Minibinder design against the tail terminator protein

The target was a tail terminator protein, or possibly one domain of it, and the binder was a 66-residue minibinder. The site was a stretch of beta sheet and its neighboring loops, mixing hydrophobic and charged side chains. Every gain, loss and neutral effect described here is a computed estimate, as is every structure.

Target sequence: MSASLLLIELKQFLENVFEHVGVGDDNESLKIHLGWLPQTKAPSPGSGPAKQPDSDFPYLIIRALDGVEEEDNGKVTIRMLVGVQAKEENGYVEILSLIEKTKQALLKTGIIGGKFEIERPVKWKLFEEQPYPEWVGEILTTWTVPAILREVVFD

Starting binder: MEVLSVEQIKSGDASFFRVRAIDDDGNEVELTYLAYKEDGEVTPEKILAGRVDLSRLDLVRRVRLN

Predicted complex (target, then binder):
């Protein structure tokens, strides 16, 4: 079972969790990405007057770091980077709240896509120095994935 | 992309690098990257010299300054 399926299912799950949830100072929709922040967003062609590009914030970036295939299952390590833009008095709580909501949703569901199971412990951190006015946090997770079984060939 | 300046914000075993640059369209941009210790030694000097593959780091902010 590939890490790509886990990433797709995880993105869809978190999109549902945050569907109607505002994040950050401006109560904006969370932008969830696989891998990296998108490098460039182009305006839609023919949509009339030029529209301003969307802000990168707030975001949650899902990236697979490594994995292993074992006899009974596979394991995949996934790091989620979260970011908000917030004023000094709000930033700590805003980024911490995003981490907490994400962590709680993952641990409460336990299994995503009917077959990918989150392991404990789940680690999180806030970086000691922040690139203010941006606030960045990290959630590190390990997932058990179904084993790849040898195919049985019949004559 | 032409790198103009780099600021490092050390944060324990990680660092943020604020990179001011001119992109391929001639716009001045500010890009912030997160680098972990395991990404190898990343320094402002190496970034200015073009010796760091920035696409392998975590981009955590992008702003057009103009």
């Amino acid at each position: 079972m590939s890490a790509s399926l886990l990433l797709i299912e995880l993105k869809q799950f978190l999109e549902n969790v945050f569907e109607h949830v505002g994040v950050g100072d401006d109560n904006e929709s969370l932008k969830i990405h696989l891998g990296w922040l998108p490098q460039t967003k182009a305006p839609s062609p023919g949509s009339g007057p030029a529209k301003q590009p969307d802000s990168d914030f707030p975001y949650l970036i899902i990236r697979a770091l490594d994995g292993v295939e074992e006899e009974d299952n596979g394991k995949v390590t996934i790091r989620m980077l979260v970011g908000v833009q917030a004023k000094e008095e709000n930033g700590y709580v805003e980024i911490l709240s995003l981490i907490e909501k994400t962590k709680q949703a993952l641990l409460k569901t336990g299994i995503i896509g009917g077959k990918f199971e989150i392991e404990r412990p789940v680690k999180w951190k806030l970086f000691e120095e922040q690139p203010y006015p941006e606030w960045v946090g990290e959630i590190l997770t390990t997932w058990t994935v179904p084993a790849i079984l040898r195919e049985v060939v019949f004559d | 992309m032409e790198v103009l300046s780099v600021e490092q914000i050390k944060s324990g075993d990680a660092s943020f690098f604020r990179v001011r640059a001119i992109d391929d369209d001639g716009n001045e941009v500010e890009l912030t990257y997160l680098a972990y210790k395991e990404d190898g030694e990343v320094t402002p000097e190496k970034i200015l010299a073009g010796r760091v593959d920035l696409s392998r780091l975590d981009l955590v902010r992008r702003v057009r300054l103009n």

On the target, strand residues L81 and V136 and loop residues F127 and P131 offered nonpolar surface. R63 and R79 supplied positive charge, and D56, E134 and E138 negative charge. The starting binder, initially the best design so far, met this site mainly through its four strands.

The first mutant, F16L+D58Y+R62Q, had reduced predicted binding and no dependable bound model. Binder F16, on strand 2, had rested against target F127, P131 and V136. On strand 4, binder D58 had formed salt bridges with target R63 and R79, and binder R62 with target D56. An aromatic ring and both charges went at once, so no single edit could be blamed.

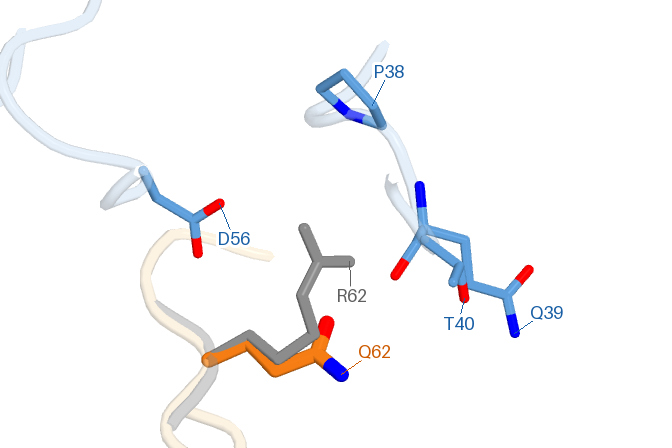
R62Q laid onto the earlier pose near target P38, Q39 and D56, with the old side chain gray, the new one orange and target residues blue. Here and below, any dashes link polar atoms that lie close in one sampled model; the description keeps to bonds found in a majority of the models.

With I9Y+S11A+G12R, predicted binding was essentially unchanged. Binder Y9, on strand 1, added target E129 to the existing P131 contact. In the following loop, alanine lost serine's hydrogen bonds to the target's E128 and E129 backbone, while binder R12 bonded to E128 through both backbone and charge. Gains and losses may have cancelled, and the edits were not kept.

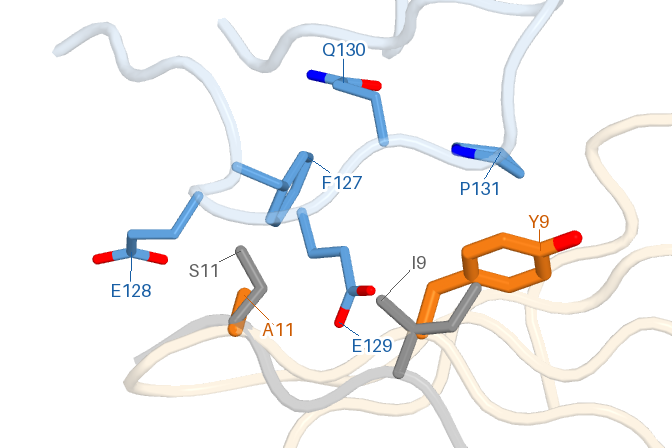
S11A and I9Y beside target F127, E128, E129 and P131.

S11Y+F17Y+Y36R underperformed in silico, and its placement was uncertain. It put a bulky ring in place of the binder's hydrogen-bonding loop serine. It also removed binder Y36, on strand 3, which had hydrogen-bonded to target R79 and E138 and leaned on F127. Binder F17, on strand 2, had made no lasting contact.

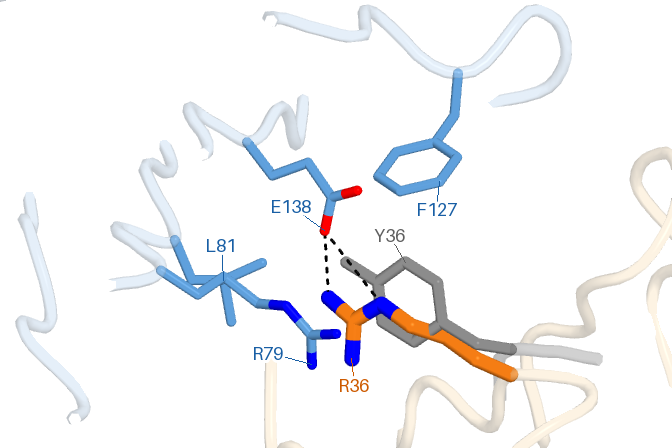
Y36R near target R79, F127 and E138.

Computed binding went down for F16Y+L57P+D58K, with no reliable complex. Lysine at binder position 58 would have faced the target's arginines with a like charge. Proline, lacking an amide hydrogen, may also have disturbed the binder loop where L57's backbone had bonded to target W36.

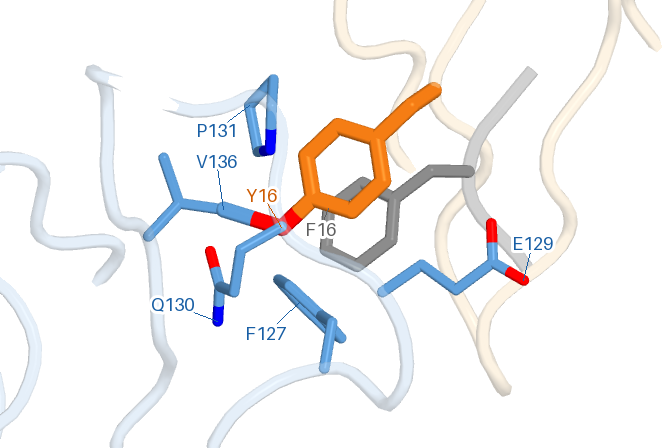
F16Y near target F127, P131 and V136.

F16L+R18T+D58N was predicted to diminish binding and could not be placed with confidence. Binder R18, on strand 2, had hydrogen-bonded to the target's P131 and Y132 backbone and paired with E134, a reach threonine lacks. Asparagine kept the size of binder D58 but gave up its charge.

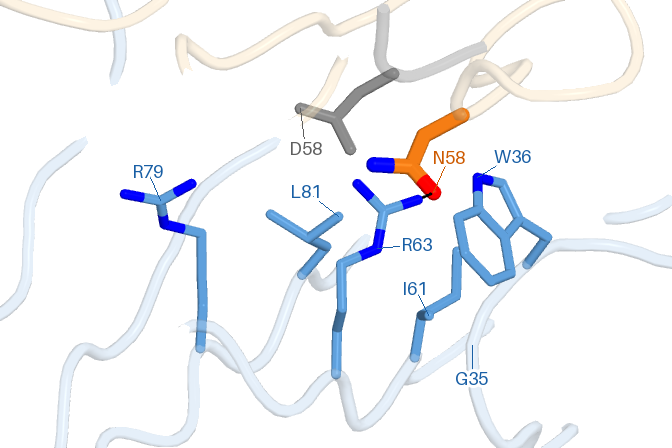
D58N near target R63, R79 and L81.

For F16Q+S55N, predicted binding was reduced and the pose was unresolved. Binder S55 had only grazed target W36, so the likelier cause was a polar amide replacing the ring on the target's hydrophobic patch.

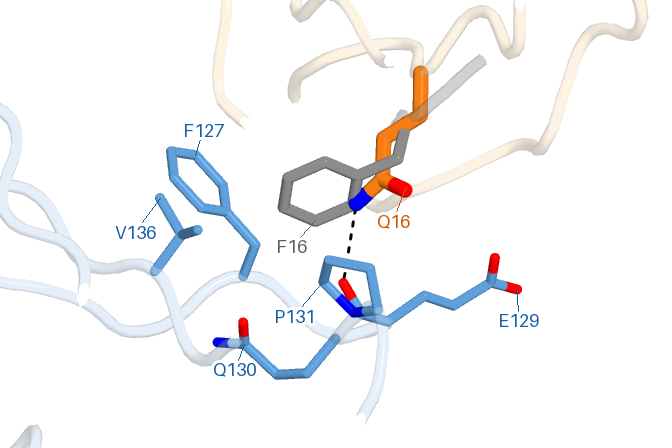
F16Q near target F127, P131 and V136.

Y36R+A49S+D58E left computed binding about level and was not adopted. Binder R36 formed a salt bridge with target E138 but sat close to the like-charged R79. Binder E58 kept the bridge to target R63, while binder E38 took over pairing with R79. The helix edit at binder position 49 made no steady contact.

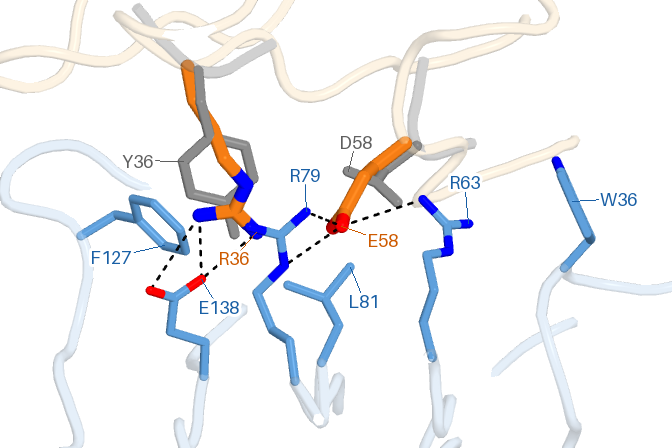
Y36R and D58E near target R63, R79 and E138.

G12L+Y36R+R64N outperformed in silico and became the best design so far. Binder L12 gained a backbone hydrogen bond to target E128, where glycine had hardly made contact. Binder R36 again paired with target E138 beside R79, and binder N64, on strand 4, brushed target P43. Since Y36R had also appeared in a worse and a neutral mutant, a better-seated loop was a plausible contributor, though no edit was isolated.

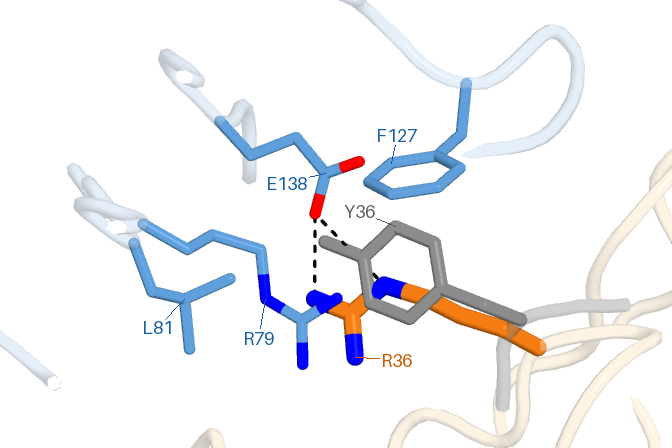
Y36R near target R79, L81 and E138.

Computed binding went down sharply with K10R+N27W+V60M, leaving no trustworthy pose. Binder K10 and N27, on strands 1 and 3, had been marginal to the interface. Binder V60, on strand 4, had bonded through its backbone to target Y59 and lain against V136, where a longer side chain may not have fitted.

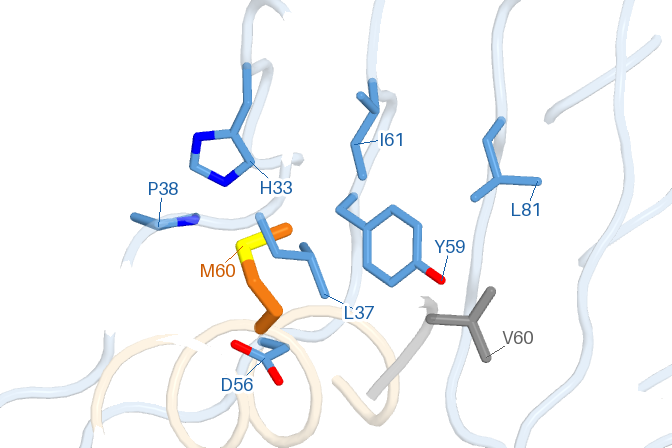
V60M laid onto the earlier pose near target L37, Y59 and L81.

Q8E+I9W, both on strand 1, was predicted to diminish binding greatly, and its pose was uncertain. Binder Q8 had made no regular contact, while I9 had touched target E129 and P131. The mutant added both bulk and negative charge near an acidic target loop, and the contacts did not reveal which mattered.

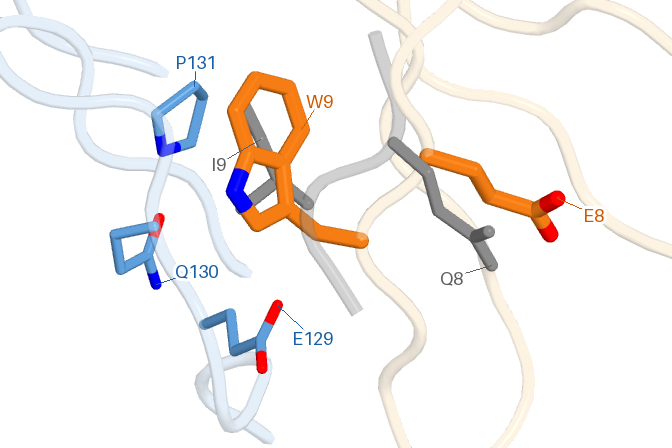
I9W and Q8E near target E129, Q130 and P131.

S11H+R18W+V60W underperformed badly in silico, with no settled complex. Rings replaced the binder's small loop serine, the arginine that reached target E134 and the compact valine beside target V136. Crowding and lost polar bonds were both plausible.

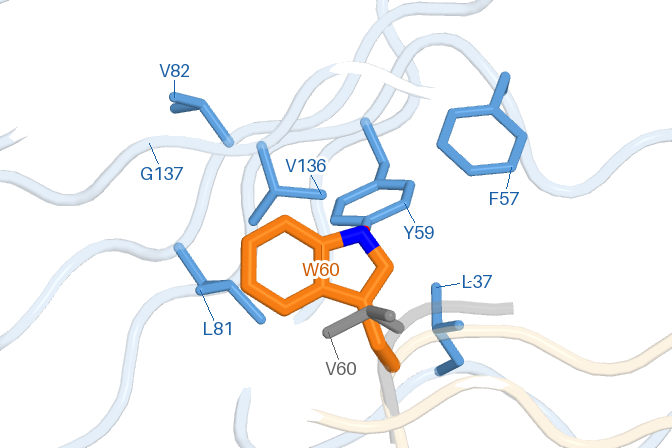
V60W laid onto the earlier pose near target Y59, L81 and V136.

Predicted binding was also much reduced for S11H+R18Y+R36E, which lacked a credible pose. Besides altering the same serine and arginine, it reversed the charge at binder position 36. Glutamate might have suited target R79, but it would have opposed the former partner, E138.

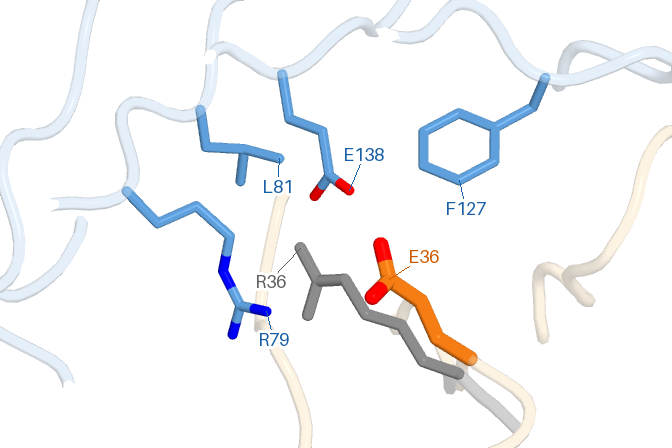
R36E laid onto the earlier pose near target R79 and E138.

With F16M+L59K+N64H, computed binding fell steeply and the placement became unreliable. Binder L59 and N64, on strand 4, had only skimmed target L37 and P43. The clearest loss was binder F16, whose flat ring a flexible methionine probably could not mimic.

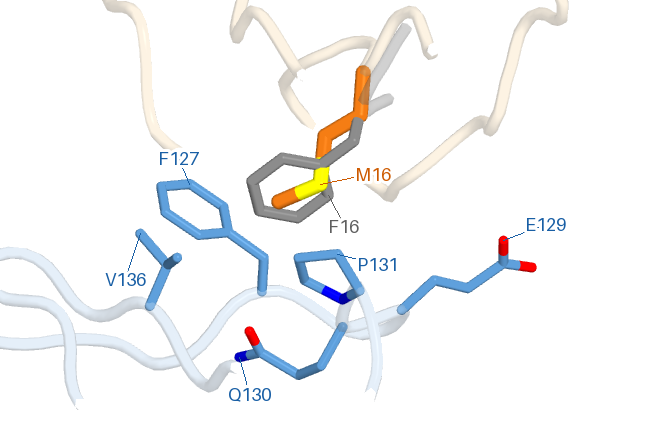
F16M near target F127, P131 and V136.

F16Y+R62Q was predicted to diminish binding severely and gave no convincing complex. Tyrosine kept the ring at binder position 16 but brought a hydroxyl to a nonpolar patch. Binder R62 had lain against target Q39 and bonded through its backbone to D56. Either edit could have been responsible.

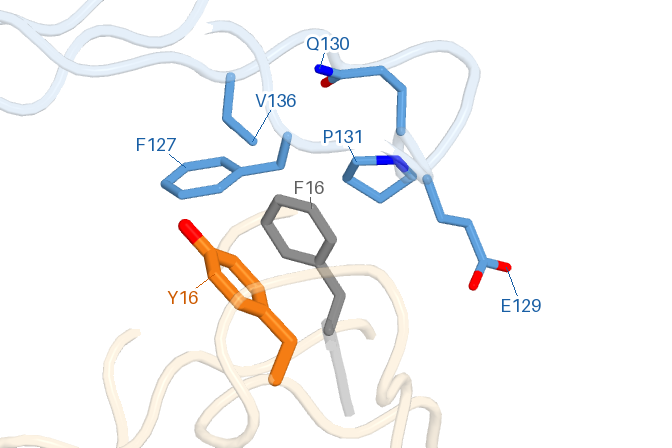
F16Y beside target F127, P131 and V136.

I9R+E38Y+V60E fell far behind in silico, with its pose in doubt. Binder E38, in a loop, had been only loosely near target R79. The other edits put charges where binder I9 and V60 had covered target P131 and V136, and burying those charges was probably costly.

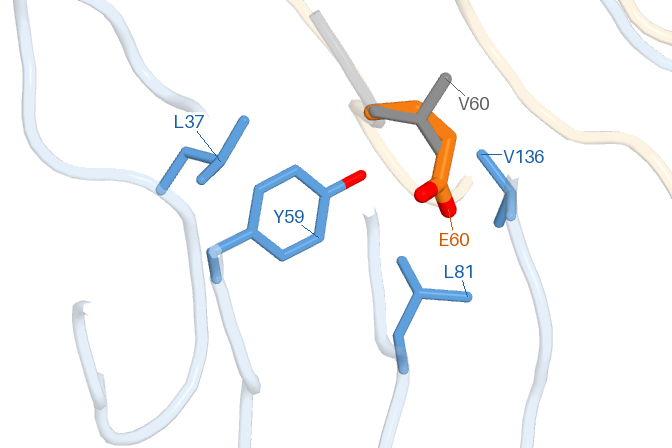
V60E laid onto the earlier pose near target Y59, L81 and V136.

For L12Y+R18V+N27L, predicted binding was greatly reduced and no pose could be trusted. Binder L12 had bonded through its backbone, and N27 had scarcely reached the target. The more evident loss was binder R18, since valine could replace neither its hydrogen bonds nor its pairing with target E134.

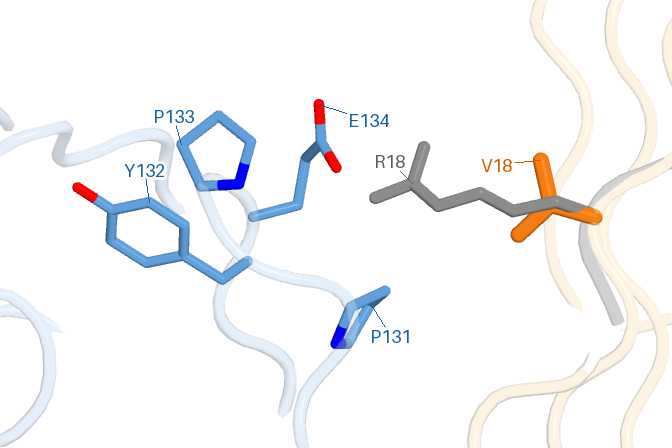
R18V laid onto the earlier pose near target P131, Y132 and E134.

Computed binding dropped heavily for F16I+R36Q+R61G, again without a dependable model. The binder lost its ring against target F127, its charge opposite target E138, and the strand 4 arginine that had touched target F57 and paired with E134.

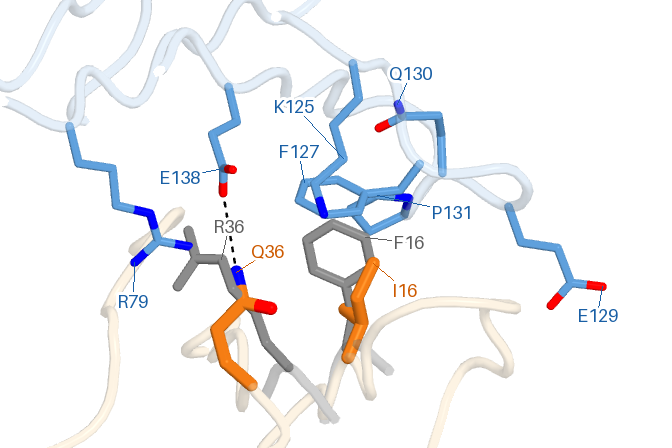
F16I and R36Q near target R79, F127, P131 and E138.

I9W+R61G was predicted to boost binding and became the best design so far. Binder W9 spread across target E129, Q130 and P131, a broader footprint than isoleucine's. Binder G61 gave up the salt bridge to target E134, but binder T32 now hydrogen-bonded to that residue and touched P131. Both edits had appeared in much poorer mutants, so their effects apparently depended on the accompanying changes.

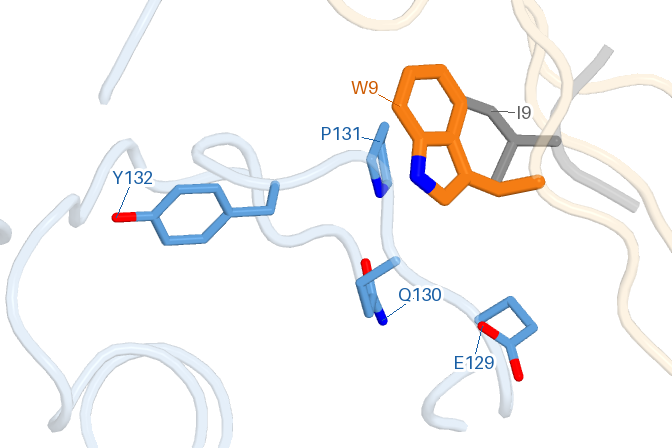
I9W near target E129, Q130 and P131.

Predicted binding was improved by E2R+R20H+D58E, and these edits were kept. Binder positions 2 and 20, on strands 1 and 2, had no steady target contact before or after. Binder D58 had by then been pairing only with target R63, whereas the longer E58 reached R79 too. That was the most direct explanation, although D58E had earlier been part of a neutral mutant and the other edits may have acted indirectly.

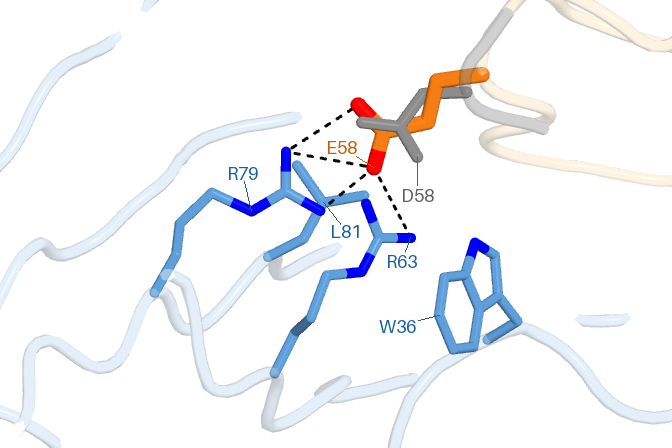
D58E near target R63, R79 and L81.

This mutant was the best design overall, far outperforming the start in silico with a confidently modelled interface. It carried E2R+I9W+G12L+R20H+Y36R+D58E+R61G+R64N.

Final binder: MRVLSVEQWKSLDASFFRVHAIDDDGNEVELTYLARKEDGEVTPEKILAGRVDLSRLELVGRVNLN

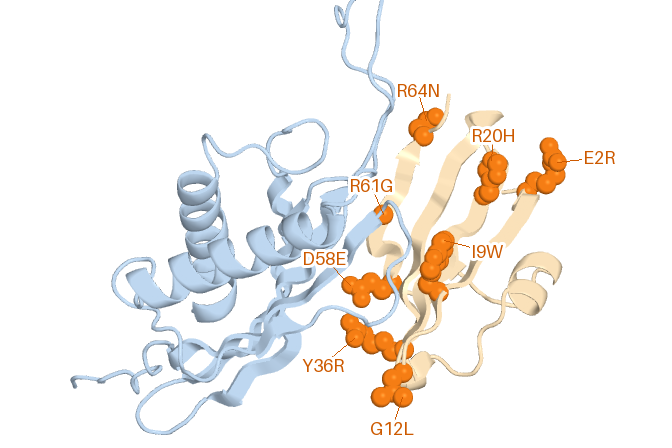
The final complex, with the target pale blue, the binder pale orange and side chains that differ from the start as orange spheres.

The predictions favored a hydrophobic center ringed by specific polar bonds. Binder F16 covered target F127, P131 and V136, with A14 and L34 also against F127, and a compact V60 touched target L81 while its backbone bonded to Y59. Along the target's E128 to Y132 loop, they favored a broad aromatic at binder position 9, a small residue such as serine at 11, a backbone bond from 12, and arginine at 18, which also paired with target E134.

Among the remaining charges, they favored an acid at binder position 58 for target R63 and R79, and arginine at 62 for target D56. Arginine at 36 paired with target E138, though close to the positive R79 and K125. The changes to avoid were replacing binder F16, R18 or R62, putting rings at 11, adding bulk or charge at 60, and removing the negative charge at 58. Every mutant with one of these had lower computed binding, but each also carried other edits, so the rules remained inferences.